Designing a minibinder against a DUF4170 domain

A tryptophan offers its broad ring from a helix of the target, a DUF4170 domain-containing protein from Alphaproteobacteria. Nearby lies a loop of phenylalanines, aspartates and a cysteine. The binder is a helical protein of 94 residues. Every structure and outcome here is a computer prediction, not a laboratory measurement.

Target: MVLCMASFWVIGGEYTDTTFTKLIAGKKKEKYGPFRTYDQAFAIWSEKSWKTFDDCFIRYKIIKKKSR

Starting binder: SSVAQMPADMMEGDEQALQQLVREMKEDPELRRRSRRELRSLRRDLRSLKKRLKRRLREARNLSGKRRRGAQREYRLRIRNTERGLEAAEELLN

Modelled complex:
């Protein structure tokens, strides 16, 4: 039996426009994690979002992945 | 659709933290005293952020087409959400 653990990640970066569908080519896609809890991911999401809040083309989101 | 809840989601995190602090302050007088310093700091940061957002909104005039319209809408939304955060912080400090 394999124990399943959820993991949380923060992903984002700079997008080409405000539809937030396509990341700008040539810039790194940002990905932080894995985190064991939503609260850990939220802390990173909040920090990154506040630091970049004055650039409307930068956006981050929290995603949850099932492990194994 | 061009309108996502993402700009609201970005502001929602900070607004949620403020609302949680308000609830905790109502339940604990000692926390309320400590939290005034944090609220004054938050108010200062939100005022600074509002200023930068207004500058970015003005600069967005130099963008073209859909990028300009999208940026202007996003900055206006972020300014409005920042003003809501400022109103909440000032209410708690007064």
């Amino acid at each position: 039996m394999v124990l399943c653990m959820a993991s949380f990640w923060v992903i984002g970066g700079e997008y080409t426009d405000t539809t937030f569908t396509k990341l700008i080519a040539g810039k790194k896609k940002e990905k932080y994690g894995p985190f064991r809890t939503y609260d850990q991911a939220f802390a990173i999401w909040s920090e990154k979002s506040w630091k970049t809040f004055d650039d409307c083309f930068i956006r981050y989101k929290i995603i949850k992945k099932k492990s194994r | 659709s061009s309108v996502a809840q993402m700009p609201a989601d970005m502001m929602e995190g900070d607004e949620q933290a403020l609302q949680q602090l308000v609830r905790e302050m109502k339940e604990d007088p000692e926390l309320r005293r400590r939290s005034r310093r944090e609220l004054r700091s938050l108010r200062r940061d939100l005022r600074s952020l509002k200023k930068r957002l207004k500058r970015r909104l003005r600069e967005a005039r130099n963008l073209s087409g859909k990028r300009r319209r999208g940026a202007q809408r996003e900055y206006r939304l972020r300014i409005r959400n920042t003003e809501r955060g400022l109103e909440a912080a000032e209410e708690l400090l007064n």

Each variant makes one substitution in the parent, the best design so far, and is compared with it.

1. Problem: Binder N94, at the end of the chain, has no lasting contact with the target. What does N to A at position 94 do? Solution: The variant ranks about level, and the parent stays. The binder shifts, but alanine finds no partner either, which suggests this position matters little.

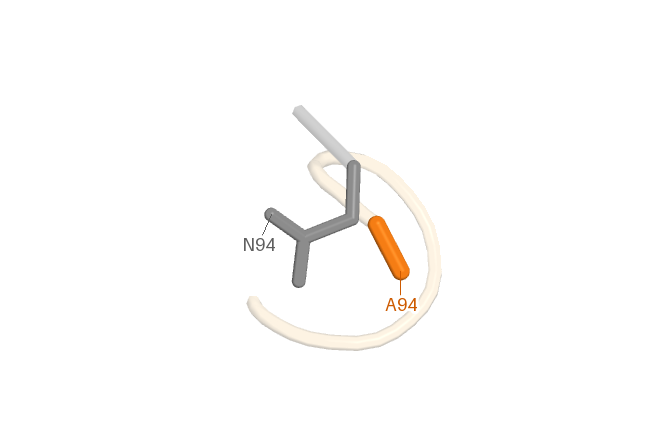
N to A at position 94, with the old side chain gray and the new one orange; target residues, blue in close-ups, are too distant to appear. These views use one predicted model apiece and draw its polar contacts as dashes; the text goes by what most predictions agree on, which may be fewer bonds.

2. Problem: Binder L63, in a loop, rests against target F57. How does L to V at position 63 fare? Solution: It ranks higher and becomes the parent. The shorter valine lets go of F57 and the binder moves. Binder L42 and D45 now meet target W50, and the backbone of binder G70 hydrogen-bonds to target T18. The gain probably comes from this new seating.

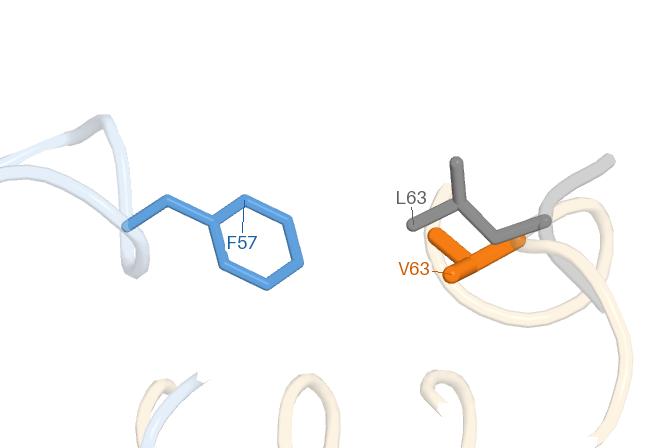
L to V at position 63, with target F57.

3. Problem: Binder R78, on helix 4, hydrogen-bonds to the backbone of target F53, D55 and I58 and lies against F53 and C56. What follows from R to K at position 78? Solution: Predicted binding is about unchanged, so the parent stays. Lysine keeps the packing and the bond to F53, which may be enough. The binder shifts, losing the contacts gained with V63, while its E74 forms a salt bridge with target R59.

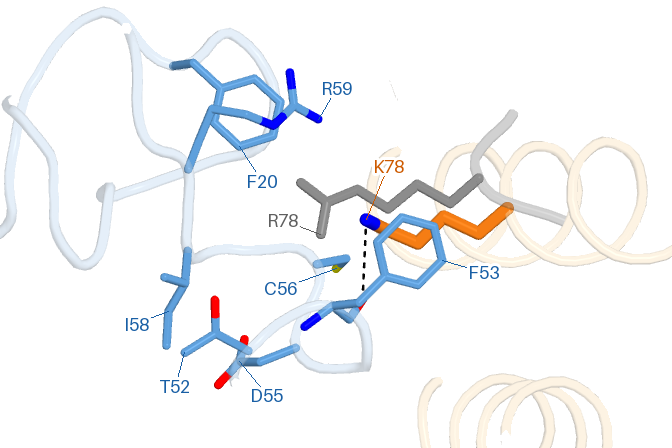
R to K at position 78, with target F53, D55, C56 and I58.

4. Problem: Binder D14, in a loop, grazes target F42 and W45. What is the effect of D to F at position 14? Solution: It is computed to be unfavorable. The ring reaches target W50 and binder M10 meets target W45, but the binder moves and its L42, D45 and G70 lose their contacts. The new packing apparently does not repay the rearrangement.

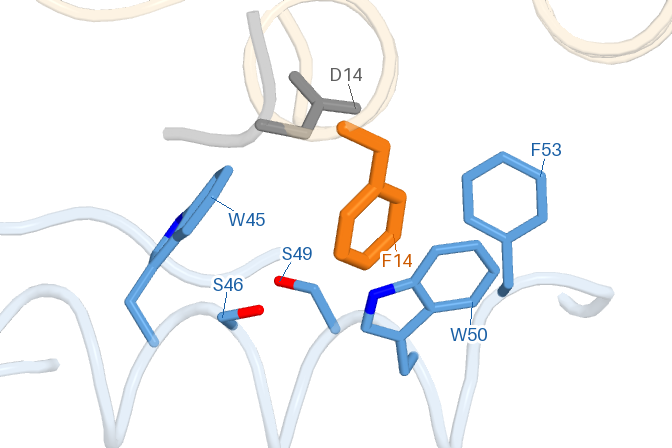
D to F at position 14, with target W45, W50 and F53.

5. Problem: Binder Y75, on helix 4, lies along target D54, D55 and C56 and hydrogen-bonds to the backbone of D54 and C56. How does Y to K at position 75 compare? Solution: The variant ranks far lower, and the prediction cannot place it reliably on the target. Lysine's charge might seem to suit the aspartates, but this spot probably needs the flat ring and hydrogen bonding of tyrosine.

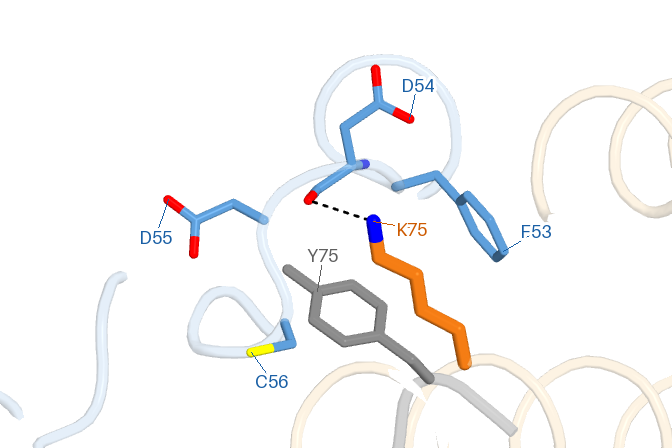
Y to K at position 75, with target D54, D55 and C56.

6. Problem: Binder R78 bonds to the backbone of target F53, D55 and I58 and touches F53 and C56. What about R to A at position 78? Solution: This variant is expected to be a much weaker binder. In a shifted pose, alanine touches only target F53 and makes no hydrogen bonds. Since lysine is tolerated, the position seems to need a long, positive side chain that reaches backbone carbonyls.

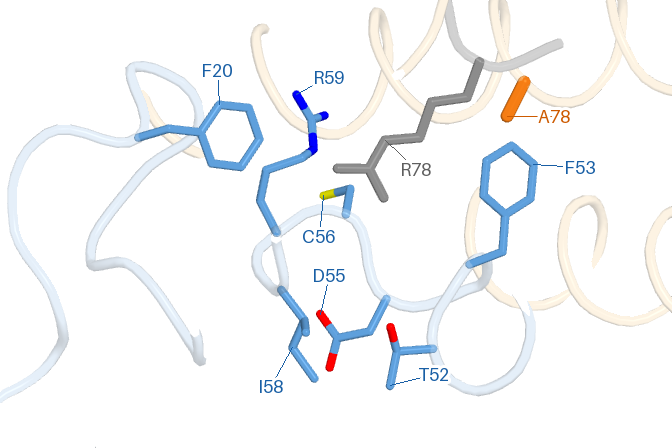
R to A at position 78, with target F53, D55, C56 and I58.

7. Problem: Binder D45, on helix 3, sits against target W50. What does D to F at position 45 bring? Solution: It is predicted to bind worse. Phenylalanine still touches W50 and binder M11 joins it, while binder L42 loses contact. Pairing aromatic rings looks attractive, but the larger side chain may crowd this spot.

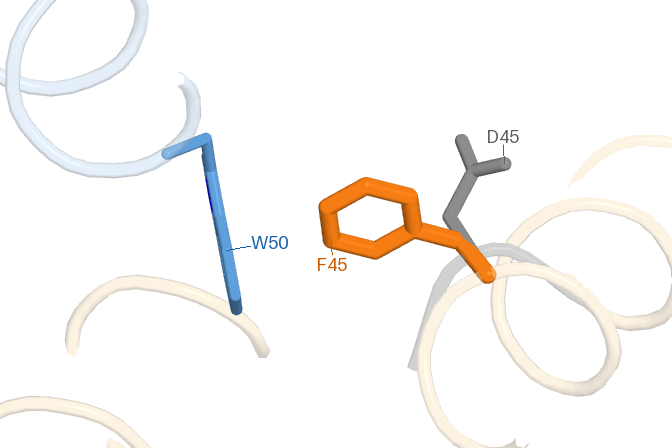
D to F at position 45, with target W50.

8. Problem: Binder L53, on helix 3, nestles against target F53 and D54. What happens with L to A at position 53? Solution: The variant ranks lower. Alanine reaches only F53. Binder Y75 and R78 lose their contacts with target D55, and binder G70 its bond to target T18. Leucine's bulk may help hold helix 4 against the target's loops.

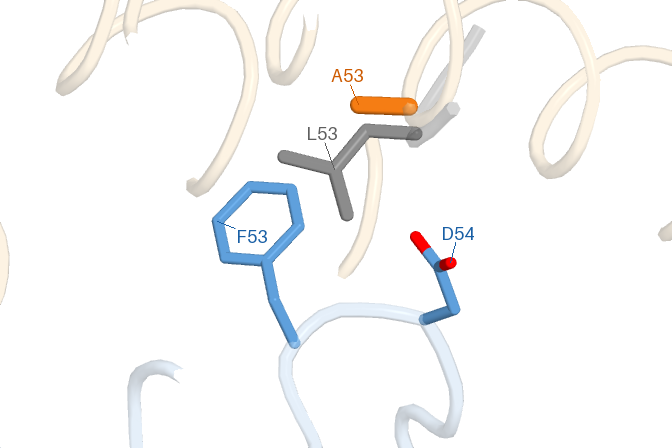
L to A at position 53, with target F53 and D54.

9. Problem: Binder L49, on helix 3, touches both target W50 and F53. Where does L to Y at position 49 rank? Solution: It roughly ties with the parent, which is kept. Tyrosine holds both contacts and adds a hydrogen bond to the W50 backbone, while binder M11 also meets W50. Covering the two rings seems to be what counts.

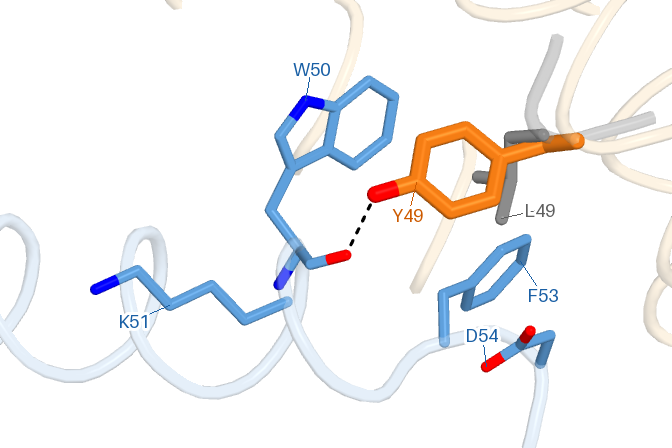
L to Y at position 49, with target W50 and F53.

10. Problem: Binder L53 contacts target F53 and the acidic D54. How does L to K at position 53 turn out? Solution: The substitution is computed to be unfavorable. Lysine finds no lasting partner. Helix 3 slides, taking binder D45 from target W50 to F53, and binder R56 loses its bond to the target D54 backbone. Together with the alanine result, this points to a need for nonpolar bulk.

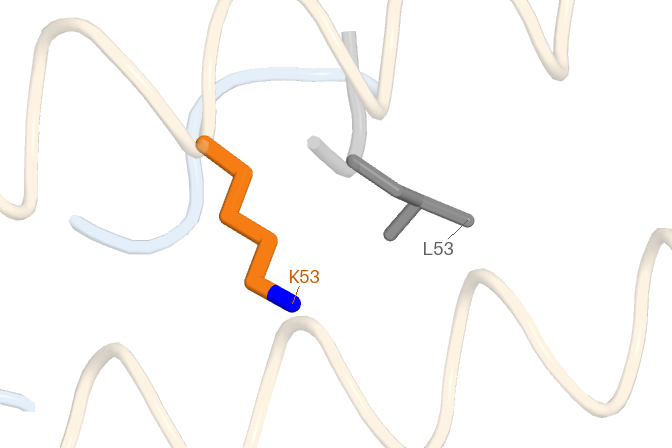
L to K at position 53, with the old binder laid onto the new pose and no target residue near enough to draw.

11. Problem: Binder D45 touches target W50. What comes of D to E at position 45? Solution: A weaker binder is expected. The pose changes, glutamate and binder L42 both lose W50, and binder E74 leaves target T18. The charge is the same, so the extra length is the likely cause.

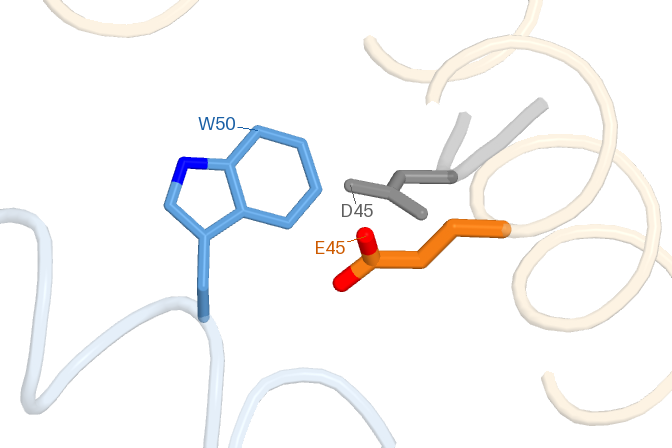
D to E at position 45, with target W50.

12. Problem: Binder A17, on helix 2, has no regular partner on the target. What does A to L at position 17 do? Solution: It ranks lower. Leucine reaches target F42 and W50, but the binder moves and its L42 and D45 come off W50. As at position 14, added bulk seems to displace existing contacts.

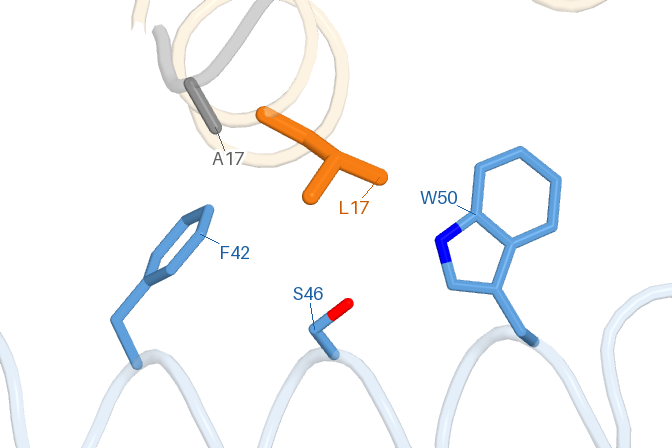
A to L at position 17, with target F42, S46 and W50.

13. Problem: The parent still has D45 beside target W50. How does D to I at position 45 compare? Solution: It is predicted to bind worse. Isoleucine only brushes W50, binder L42 loses it, and binder Y75 comes away from target D55. Aromatic, longer acidic and branched replacements all fall behind, suggesting that compact aspartate fits best.

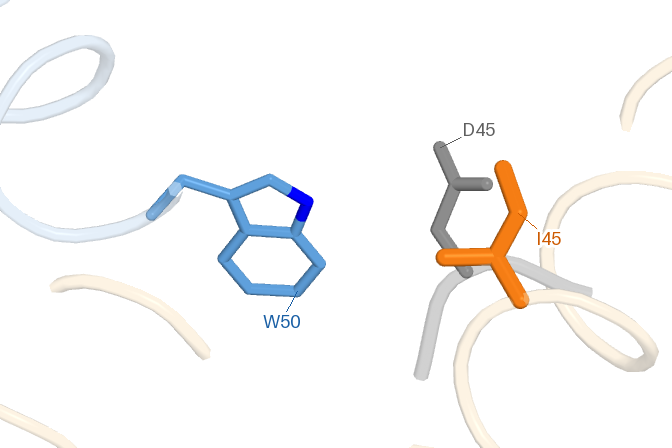
D to I at position 45, with target W50.

14. Problem: Binder D9, on helix 1, makes no sustained contact with the target. What follows from D to Y at position 9? Solution: The variant is expected to be a stronger binder and becomes the parent. Tyrosine has no steady partner either, but binder M11 gains target W50 and binder E12 gains target W45, while a few contacts elsewhere lapse. The benefit seems indirect, perhaps through how helix 1 settles.

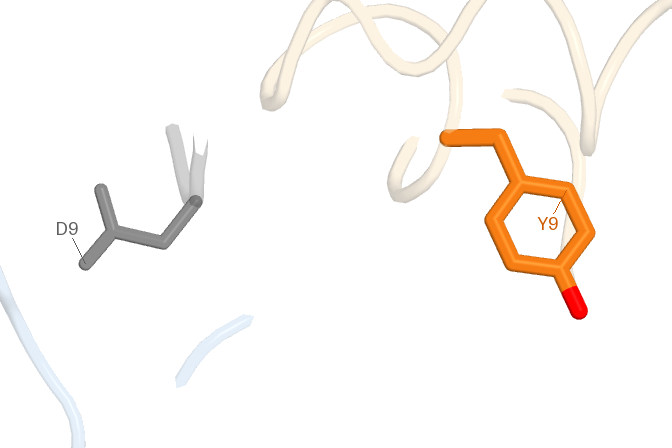
D to Y at position 9, with the old binder laid onto the new pose and no target residue near enough to draw.

15. Problem: Binder A8, on helix 1, leans on target F42. What is the effect of A to G at position 8? Solution: It is computed to be favorable and is carried forward. Glycine only skims target F42, W45 and S46, but binder Y9 now lies against F42. Removing the methyl group may make room for the two rings to meet.

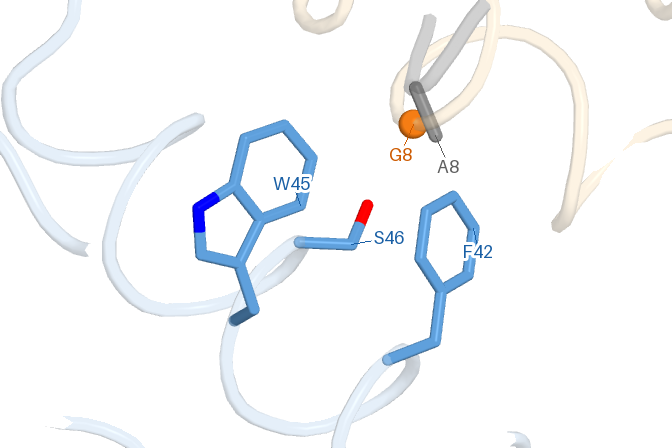
A to G at position 8, with target F42, W45 and S46.

16. Problem: Binder A71, on helix 4, lightly touches target T18, C56 and F57. How does A to E at position 71 fare? Solution: It ranks about the same, and the parent stays. Glutamate settles against C56 and F57, and binder E12, L42 and L49 gain contacts too. The contacts do not explain why this brings no gain.

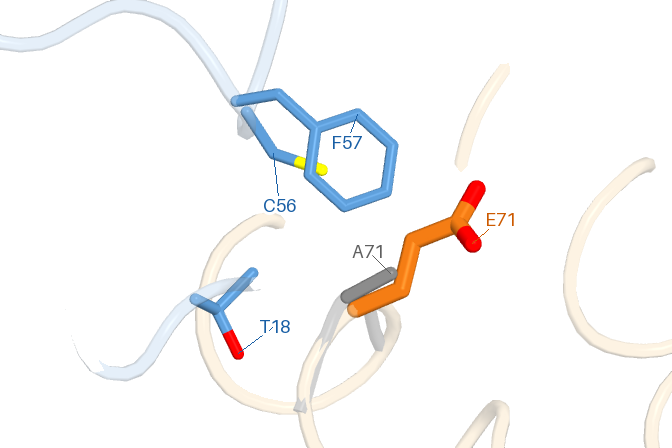
A to E at position 71, with target T18, C56 and F57.

17. Problem: Binder R56, on helix 3, hydrogen-bonds to the backbone of target D54. What happens with R to F at position 56? Solution: The variant is predicted to bind far worse. The ring touches D54 but cannot donate that bond. Despite gains elsewhere, binder Y9, M11 and D45 lose contacts with target F42, S46 and W50, respectively. This acidic spot probably needs a positive hydrogen-bond donor.

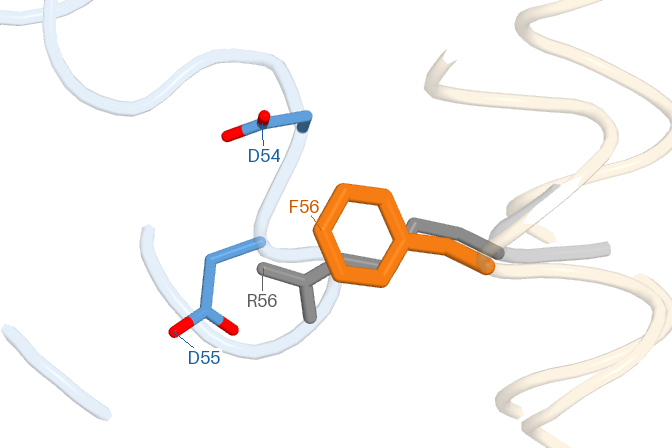
R to F at position 56, with target D54 and D55.

18. Problem: Binder L49 spans target W50 and F53. What does L to M at position 49 bring? Solution: The computed effect is neutral, and the parent stays. Methionine covers both rings, though binder P7 loses W50. As with tyrosine, a sizable side chain with a nonpolar surface seems sufficient.

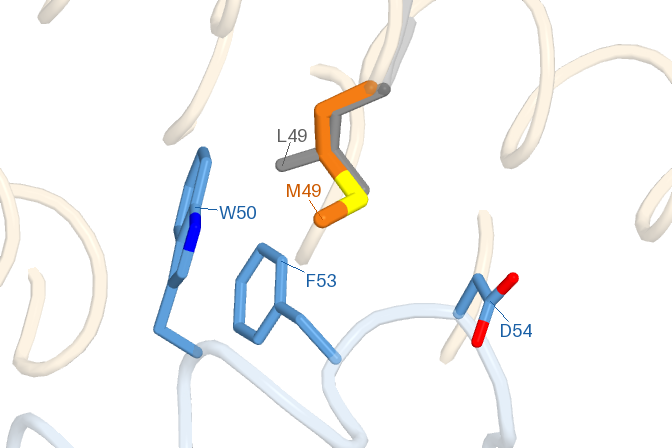
L to M at position 49, with target W50 and F53.

The best design is variant 15, which carries L to V at position 63, D to Y at position 9 and A to G at position 8. It ranks far higher than the start, and its interface is predicted with confidence.

Final binder: SSVAQMPGYMMEGDEQALQQLVREMKEDPELRRRSRRELRSLRRDLRSLKKRLKRRLREARNVSGKRRRGAQREYRLRIRNTERGLEAAEELLN

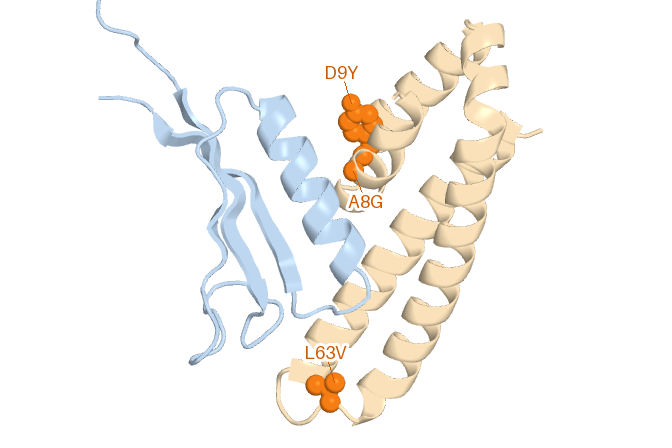
The final complex, with the target pale blue, the binder pale orange and side chains that differ from the start as orange spheres.

What does this target want from a binder? At the target loop from F53 to C56, the predictions favor side chains that hydrogen-bond to the backbone: binder R56, Y75 and a long, positive residue at position 78, either arginine or lysine. Binder R52 adds a salt bridge to target D54, though it is never varied.

Over target W50 and F53, they favor nonpolar cover from leucine at binder position 53 and leucine, methionine or tyrosine at 49, with aspartate kept at 45. Along the target helix bearing F42 and W45, they favor binder G8 beside Y9, with M11 spread across the neighboring surface. Valine is preferred to leucine at binder position 63, apparently for the pose it allows.

The predictions weigh most heavily against lysine at binder position 75, alanine at 78 and phenylalanine at 56, each of which replaces a residue bonded to the target's backbone. They also disfavor a small or charged residue at 53 and added hydrophobic bulk at 14, 17 or 45, even when it touches the target's aromatic rings.